Side-chain changes in an antibody Fv against a bacterial BFD-like [2Fe-2S]-binding domain

The target was a small bacterial protein, or one domain of it, with a BFD-like [2Fe-2S]-binding domain. The site was largely helical and combined leucines and alanines with an acidic, serine-rich stretch near the C-terminus.

Target sequence: MNEAEIIEGLKVVCICKGIRRRTFLNLVAAGTRTLPELQKATGAGSGPCGGRRCTPRLQELLASLEDLGSSTAEESL

Starting Fv: VH: QVQLQESGGGLVQPRGSLKLSCAASGFTFSDYHMNWVRQAPGKGLEWVARINKKSKSYATYYADSVRDRFTISRDDSQSMLYLQMNNLKTEDTGIYYCVRFGFGSGRDYWGQGTTLTVSS VL: DIQLTQSPSSLAVSAGEKVTMNCKSSQNVYSAYYLLNLLAWYRQKPGQSPKLLIYWASLRASGVPDRFTGSGSGTDFTLTISSVQAEDLAVYYCKQFYSTPTFGGGTKLEIK

Predicted structure:
């Protein structure tokens, strides 16, 4: 694991709730794979911003994970 | 329900050619990458080729063992996947499966396979 | 290409016994970008097409019974069947999709 990958996991995806990218990815690895499930598990989308900033970022993350199951990791980046 | 059905297998002499087809139904074909996987008699599984979905520009990828001899293609309007196989070798003998991998949904779909025999 | 070595190549057990089989990759198949091990397990019953059992090393595919458990990370992975049933007679394959997909050579499970 290189430093850029570690930094990527530390990036905040949901600013209003302070939720990092790696928090969502760990939930995905444990079987939580849909936007509503991730929102329920973390509180994402329920803060003062109503999910305006984080929901599109979560949707992009989920789309990249969907492709990952059908392609290689290098192609999904 | 998702279905994949291969056809076009048969007996071919070495250096011959054959084209396999796979008819897909039950899903929006253009939204998915499609693959061929083969299995020699009594042996394990070998991935052969992939063609990406429309949104990924239909990029193609091949195992080294078939590169430059096999061509994967698709016709999204007919929901068909193809494998053109040229300069066939006896080691190409096996069952060929049409496959939609899909770990994001927790489901793969495999056809029943079509058999290629390359023999003099 | 990433080689996958499965062990044992075959084994025979009685129904109800616990079975463990291994898959070792020649390279790390963990994606730190996604925090996922890009490894799957398949079951192929005699005369049938392969069926996905486990993906991302540890998640059960749709409809797969609880007795199947995947574990491991990086280069070393394990499929465990907690109480083998007669219907589990099959060859089991691991597959990586970190790079160009490859399958392991398989582990043949027989029921005594």
């Amino acid at each position: 694991m290189n430093e850029a990958e570690i930094i990527e996991g530390l990036k905040v995806v949901c600013i209003c709730k302070g939720i990092r990218r790696r928090t969502f990815l760990n939930l995905v690895a444990a079987g939580t794979r849909t936007l509503p499930e991730l929102q329920k598990a973390t509180g994402a989308g329920s803060g003062p911003c109503g999910g305006r900033r984080c929901t599109p970022r979560l949707q992009e993350l989920l789309a990249s994970l969907e492709d990952l199951g059908s392609s290689t990791a290098e192609e999904s980046l | 329900q998702v279905q994949l059905q291969e056809s076009g297998g048969g007996l071919v002499q070495p250096r011959g050619s054959l084209k396999l087809s796979c008819a897909a139904s039950g899903f929006t074909f253009s939204d998915y990458h499609m693959n061929w996987v083969r299995q020699a008699p009594g042996k394990g599984l070998e991935w052969v080729a992939r063609i990406n979905k429309k949104s990924k520009s239909y990029a193609t990828y091949y195992a080294d063992s078939v590169r430059d001899r096999f061509t994967i293609s698709r016709d999204d309007s007919q929901s068909m996947l193809y494998l053109q196989m040229n300069n066939l070798k006896t080691e190409d003998t096996g069952i060929y499966y049409c496959v939609r991998f899909g770990f994001g949904s927790g489901r793969d779909y495999w056809g029943q396979g079509t058999t290629l025999t390359v023999s003099s | 290409d990433i080689q996958l070595t499965q062990s044992p190549s075959s084994l025979a057990v009685s129904a109800g016994e616990k079975v463990t089989m291994n898959c070792k990759s020649s390279q790390n198949v963990y994606s730190a970008y996604y925090l996922l091990n890009l490894l799957a397990w398949y079951r192929q019953k005699p005369g049938q097409s392969p069926k996905l059992l486990i993906y991302w090393a540890s998640l059960r595919a749709s409809g797969v019974p609880d007795r199947f458990t995947g574990s491991g990370s990086g280069t070393d992975f394990t499929l465990t069947i907690s109480s083998v049933q007669a219907e589990d007679l099959a060859v089991y394959y691991c597959k990586q999709f970190y790079s160009t997909p490859t399958f392991g050579g398989g582990t043949k499970l027989e029921i005594k």

Every structure and outcome here came from computer prediction, with no assay behind it. Binder residues carry HC (heavy chain) or LC (light chain), and unlabelled residues are the target's. Numbering is sequential along each chain. The parent sequence means the best design up to that point.

1. LC F97H changed a CDR-L3 phenylalanine that rested against Leu68. It likely made a better binder than the parent sequence and was carried forward. LC His97 kept the Leu68 contact, hydrogen-bonded to the backbone of Leu68 and Ser71, and made a main-chain bond with Ala73. Elsewhere, HC His33 gained a hydrogen bond to Asp67, and CDR-H3 gained backbone bonds to Gly69 and Arg33. Histidine probably fitted because its flat ring can both cover a leucine and satisfy exposed backbone groups.

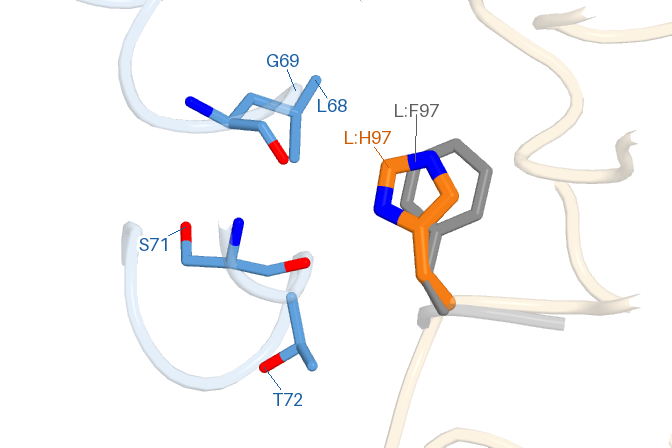
LC F97H beside Leu68, Gly69, Ser71 and Thr72, with the old side chain in gray, the new one in orange and the target in blue. In every panel, a dashed line is a polar contact in that particular model; the text counts only contacts that most of the models share.

2. LC Y98F removed the hydroxyl from a CDR-L3 tyrosine that lay against Ala73 and made main-chain hydrogen bonds with Ala73 and Glu74. The complex was likely no different in strength, so the parent sequence stayed. LC Phe98 reproduced all these contacts, suggesting that the hydroxyl added little.

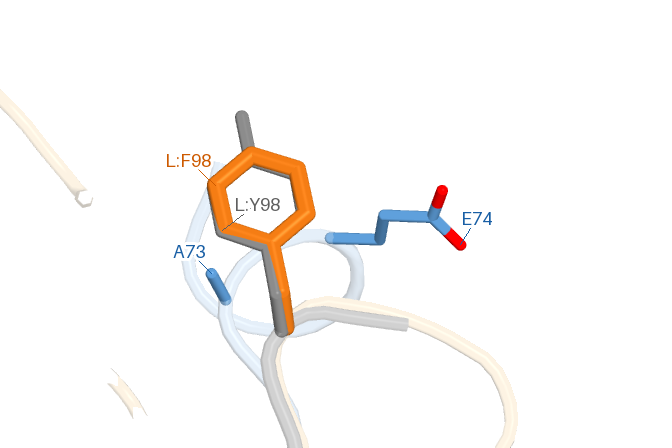
LC Y98F next to Ala73 and Glu74.

3. LC L38V shortened a CDR-L1 leucine that touched Leu68 and Ala73. Modelled with the target, this variant seemed a far weaker binder. LC Val38 reached only Leu68, and HC Tyr61 and HC Phe103 lost their hydrogen bonds to Glu75 and Gly69. Leucine's extra reach probably helped seat the target's tail between the two chains.

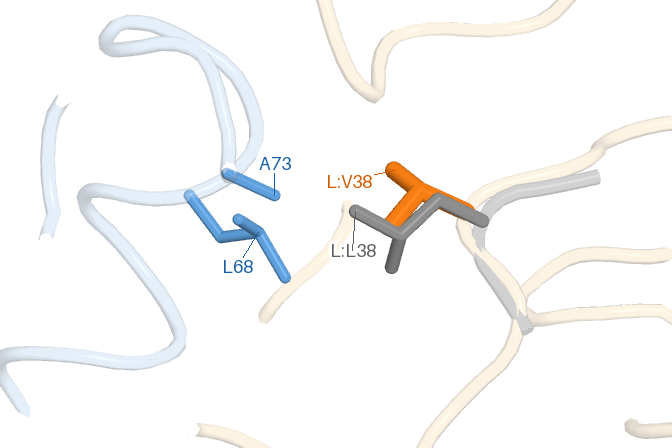
LC L38V with Leu68 and Ala73.

4. LC W56V + LC S99Q replaced a CDR-L2 tryptophan lying on Leu65 and Leu68 and a CDR-L3 serine touching Glu74. All told, the variant was predicted to bind much more weakly. LC Val56 made no lasting contact, LC Gln99 only grazed Gly69, and the backbone bonds to Gly69, Arg33 and Ala73 gained in variant 1 disappeared. Uncovering the leucines was a plausible cause, although the changes were not tested separately.

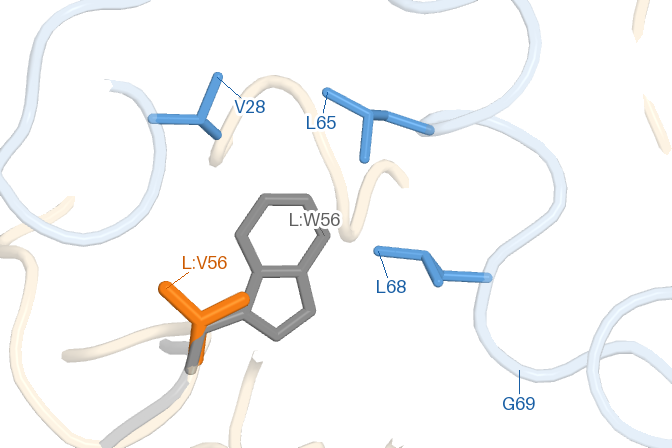
LC W56V near Val28, Leu65, Leu68 and Gly69.

5. HC R50Y + LC Y98R changed a CDR-H2 arginine that touched Ser71 and formed a salt bridge with Glu75, along with the tyrosine at Ala73 and Glu74. The pair likely gave a poorer binder than the parent sequence. HC Tyr50 contacted Thr72 and had no charge to offer Glu75, while LC Arg98 hardly met Ala73 and lost the main-chain bonds. Either loss could have been responsible.

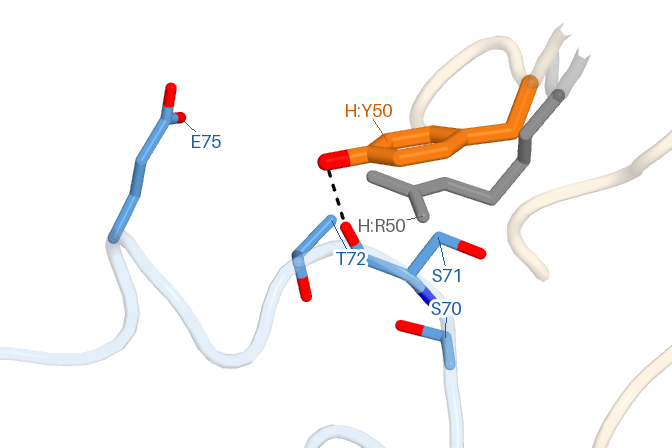
HC R50Y alongside Ser70, Ser71, Thr72 and Glu75.

6. LC Y34S + LC Y55D replaced a CDR-L1 tyrosine that covered Leu65, Leu68 and Ser76 and a framework tyrosine hydrogen-bonded to Arg33. The complex was likely far looser than with the parent sequence. The model could not place this variant reliably, so no new contacts could be read. Trading two aromatic rings for small polar groups presumably removed too much contact surface.

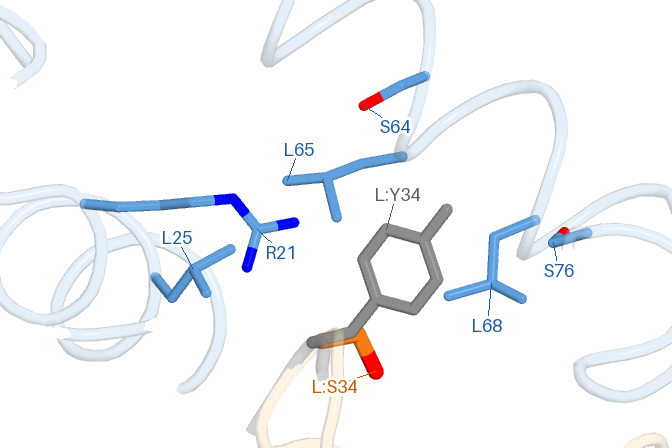
LC Y34S with Leu25, Leu65, Leu68 and Ser76.

7. HC N52K + HC G106R added positive charge in CDR-H2 and CDR-H3, where the old residues only brushed Glu75 and Arg33, respectively. In the modelled complex the variant seemed a stronger binder, and it became the parent sequence. HC Lys52 formed a salt bridge with Glu75, and HC Arg106 lay against Glu66. The gain came despite losing the salt bridge from HC Lys53 to Asp67 and hydrogen bonds to Glu75 and Arg33. Long basic side chains plausibly suited this acidic stretch, but neither change could be credited alone.

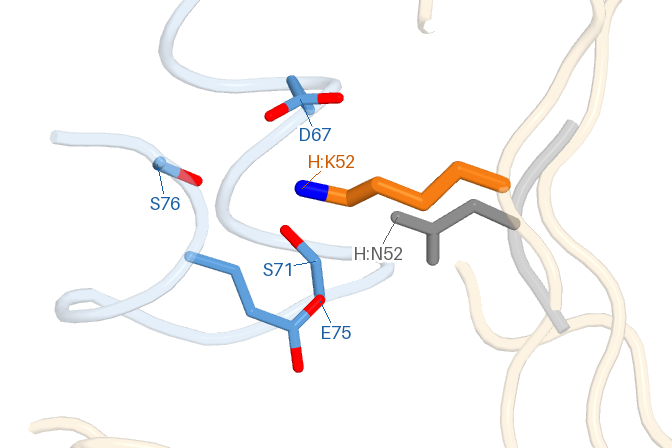
HC N52K near Asp67, Ser71, Glu75 and Ser76.

8. HC K52R + LC S99Y exchanged the lysine paired with Glu75 and the serine touching Glu74. Overall, the variant was expected to bind more weakly than the parent sequence. HC Arg52 bridged both Asp67 and Glu75, and HC Lys53 regained Asp67. However, LC Tyr99 only skimmed Thr72 and Glu74, and LC Trp56 lost Val28. The added salt bridges did not carry the pair, perhaps because tyrosine was too bulky for the serine's place.

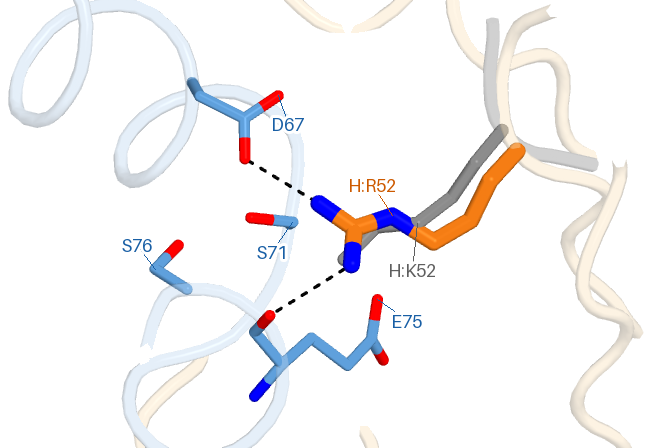
HC K52R with Asp67, Ser71, Glu75 and Ser76.

9. LC A32G + LC T100N changed a CDR-L1 alanine resting on Met1 and Glu5 and a CDR-L3 threonine at the fringe of Glu74. This was likely a better binder than the parent sequence, and both changes were kept. Neither new residue made more than glancing contact, but LC Leu35 gained Met1 and LC Tyr98 settled against Glu74. The contacts did not clearly explain the gain, though small loop adjustments may have helped these neighbours.

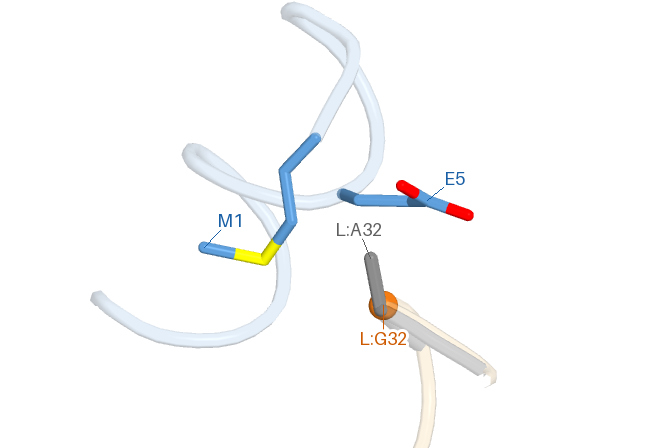
LC A32G opposite Met1 and Glu5.

10. LC Y34P + LC L35I altered adjacent CDR-L1 residues: the tyrosine on Leu65, Leu68 and Ser76, and the leucine on Met1, Arg22 and Leu25. The complex was likely much looser than with the parent sequence. No dependable binding geometry emerged. Proline removes the aromatic ring and restricts the backbone, while isoleucine branches close to it, so either could have distorted the loop.

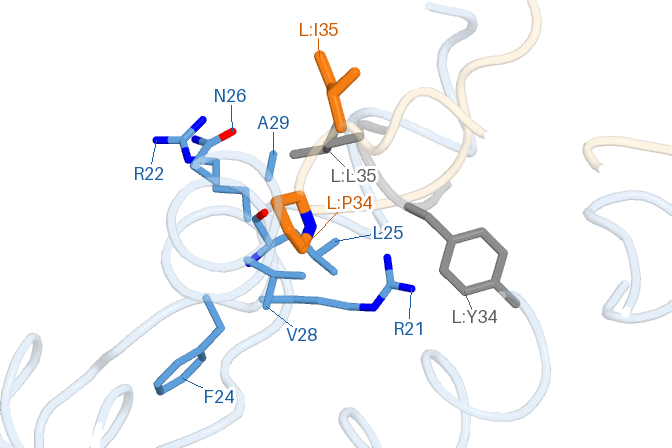
LC Y34P + LC L35I laid onto the parent sequence's pose, near Arg21, Arg22, Leu25 and Ala29.

11. LC L59W + LC S99D enlarged a CDR-L2 leucine that touched Gly31 and put an acid in place of the serine at Glu74. Modelled in complex, the variant seemed a much weaker binder. LC Trp59 spread across Val28, Ala29 and Arg33, but LC Asp99 left Glu74 and scarcely reached Thr72. LC Tyr33 also lost its hydrogen bond to Glu8. Repulsion from the acidic tail was one possible cause, and displacement by the larger ring was another.

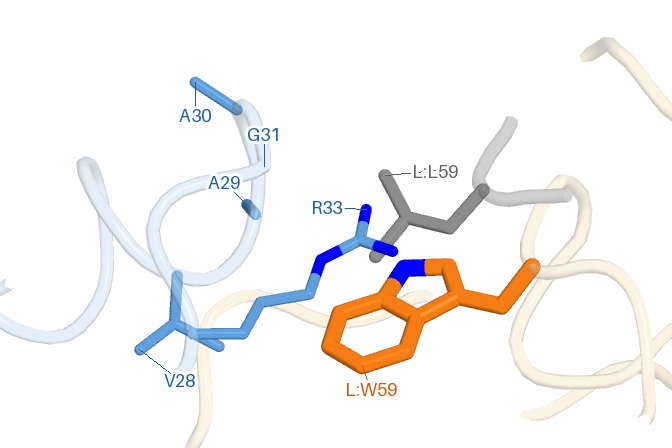
LC L59W beside Val28, Ala29, Gly31 and Arg33.

12. HC R50Y + LC Y33R replaced the arginine at Ser71 and Glu75 and a CDR-L1 tyrosine that hydrogen-bonded to Glu8 and lay against Arg21 and Leu77. Taken together, the changes were predicted to weaken binding greatly. LC Arg33 formed a salt bridge with Glu8 and kept a backbone bond to Arg21, but no longer nestled against it. HC Tyr50 lost Glu75, and CDR-H3 lost contacts with Glu66. As in variant 5, giving up the Glu75 salt bridge may have contributed.

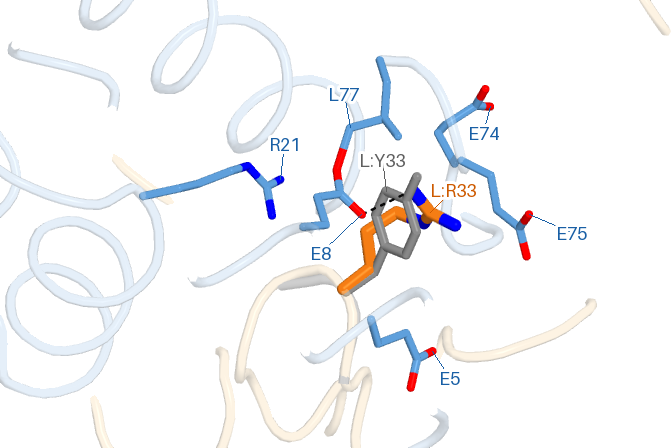
LC Y33R among Glu5, Glu8, Arg21 and Leu77.

13. LC Y33L + LC Y34L replaced the neighbouring tyrosines, one at Glu8, Arg21 and Leu77 and the other at Leu65, Leu68 and Ser76. The result was likely a far poorer binder than the parent sequence. LC Leu33 touched Glu5 and Glu8 and kept the backbone bond to Arg21, but lost Leu77 and the Glu8 hydrogen bond. LC Leu34 retained only Leu68. Hydrophobicity alone apparently could not replace the tyrosines' reach and polar tips.

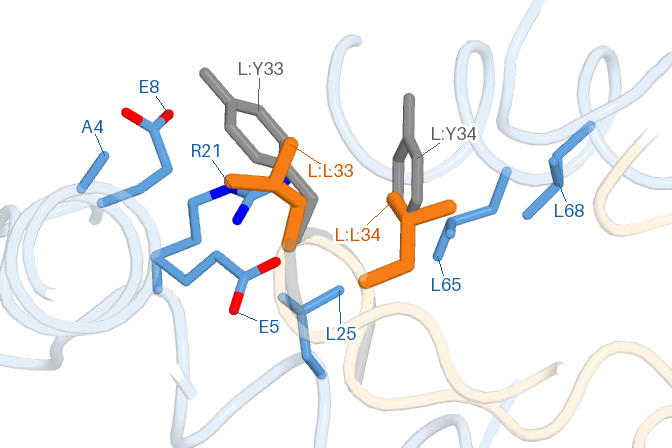
LC Y33L + LC Y34L with Glu8, Arg21, Leu65 and Leu68.

14. HC R106I replaced the CDR-H3 arginine that, in this parent sequence, formed a salt bridge with Glu66. The complex was likely about as tight as before, and the arginine stayed. HC Ile106 made only faint contact with Glu66. The salt bridge therefore seemed dispensable, which hinted that it was not the source of the gain in variant 7.

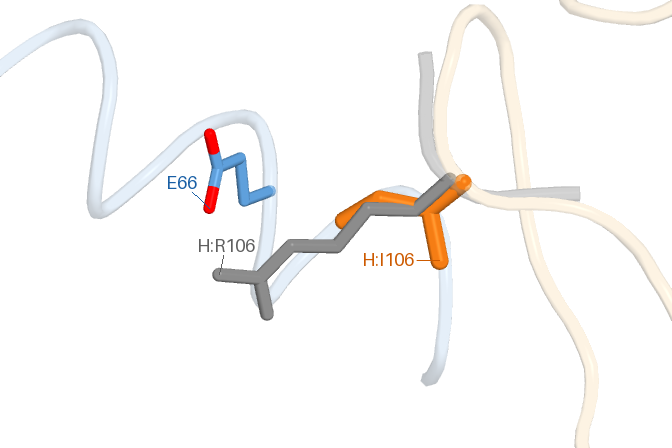
HC R106I next to Glu66.

15. HC R50K kept the positive charge of the arginine that lay against Ser71 and paired with Glu75. The modelled variant seemed a weaker binder than the parent sequence. HC Lys50 preserved the salt bridge but lost the close fit against Ser71 and Glu75. Since the charge was unchanged, arginine's broad, flat guanidinium group probably contributed through its shape as well.

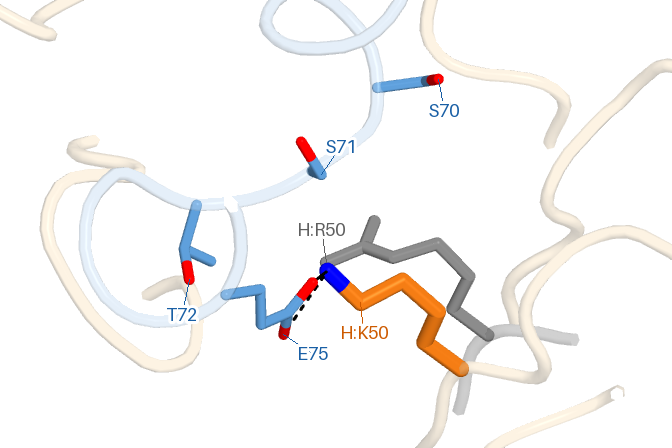
HC R50K near Ser70, Ser71, Thr72 and Glu75.

16. HC H33R + LC G32H changed a CDR-H1 histidine that hydrogen-bonded to Asp67 and touched Ser70, plus the glycine just within reach of Met1 and Glu5. All told, the variant was predicted to bind far more weakly. HC Arg33 made salt bridges with Asp67 and Glu75 and hydrogen bonds to Ser70 and Ser71, while LC His32 rested on Met1 and Glu5. Meanwhile, CDR-H3 lost contacts with Glu66, and LC Leu35 lost Met1. The contacts did not account for so large a drop, though the bulkier residues may have strained the fit.

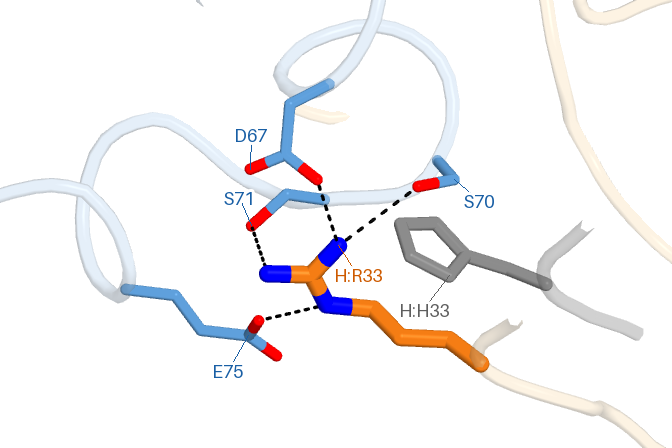
HC H33R with Asp67, Ser70, Ser71 and Glu75.

17. HC R106I + LC L36Y replaced the arginine paired with Glu66 and a CDR-L1 leucine that sat against Ala29. The pair likely made a far poorer binder than the parent sequence. The model found no trustworthy placement for it. Because HC R106I alone had been neutral, LC L36Y was the likelier cause, perhaps because tyrosine did not fit against the helix at Ala29.

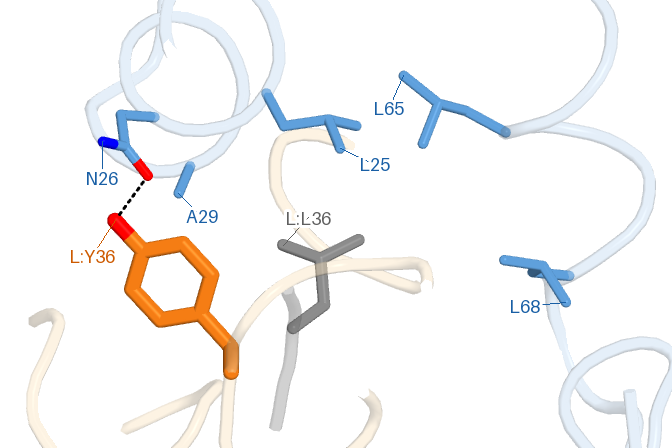
LC L36Y beside Leu25, Asn26, Ala29, Leu65 and Leu68.

The best design overall was variant 9, carrying HC N52K + HC G106R + LC A32G + LC F97H + LC T100N. Its interface was modelled with confidence, and it was predicted to bind far better than the starting Fv.

Final Fv: VH: QVQLQESGGGLVQPRGSLKLSCAASGFTFSDYHMNWVRQAPGKGLEWVARIKKKSKSYATYYADSVRDRFTISRDDSQSMLYLQMNNLKTEDTGIYYCVRFGFGSRRDYWGQGTTLTVSS VL: DIQLTQSPSSLAVSAGEKVTMNCKSSQNVYSGYYLLNLLAWYRQKPGQSPKLLIYWASLRASGVPDRFTGSGSGTDFTLTISSVQAEDLAVYYCKQHYSNPTFGGGTKLEIK

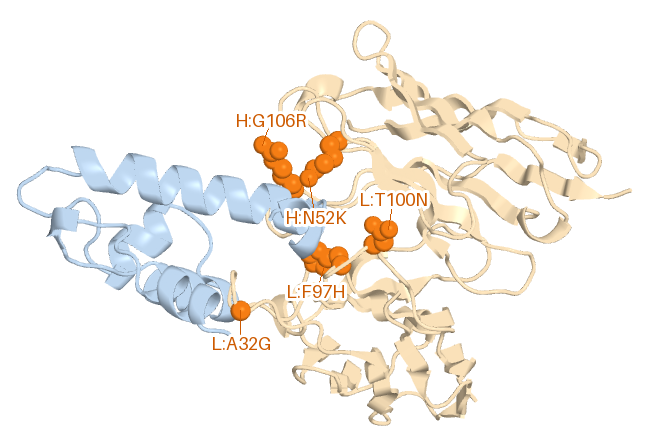
The whole final complex, with the target in pale blue, the binder in pale orange and the side chains that differ from the start as orange spheres.

The predictions favored a hydrophobic grip around Leu65 and Leu68, with aromatic rings at LC Tyr34 and LC Trp56 and a full-length leucine at LC 38. They also favored tyrosine at LC 33 for Glu8 and Arg21, and leucines at LC 35 and LC 36 along the helix bearing Leu25 and Ala29. Apart from LC Leu38, these preferences rested on paired changes.

Along the target's tail, the predictions favored backbone recognition and well-placed positive charge. LC His97 supplied a ring able to hydrogen-bond, and either tyrosine or phenylalanine served at LC 98. Glu75 was best met by arginine at HC 50, with lysine at HC 52 alongside, while HC 106 tolerated arginine or isoleucine.

The predictions argued against shrinking the hydrophobic anchors, putting a bulky ring at LC 36, or removing HC Arg50. Every variant that made LC Ser99 larger or acidic also fared worse, although always with a second change. Extra salt bridges did not ensure better predicted binding when established contacts were lost elsewhere.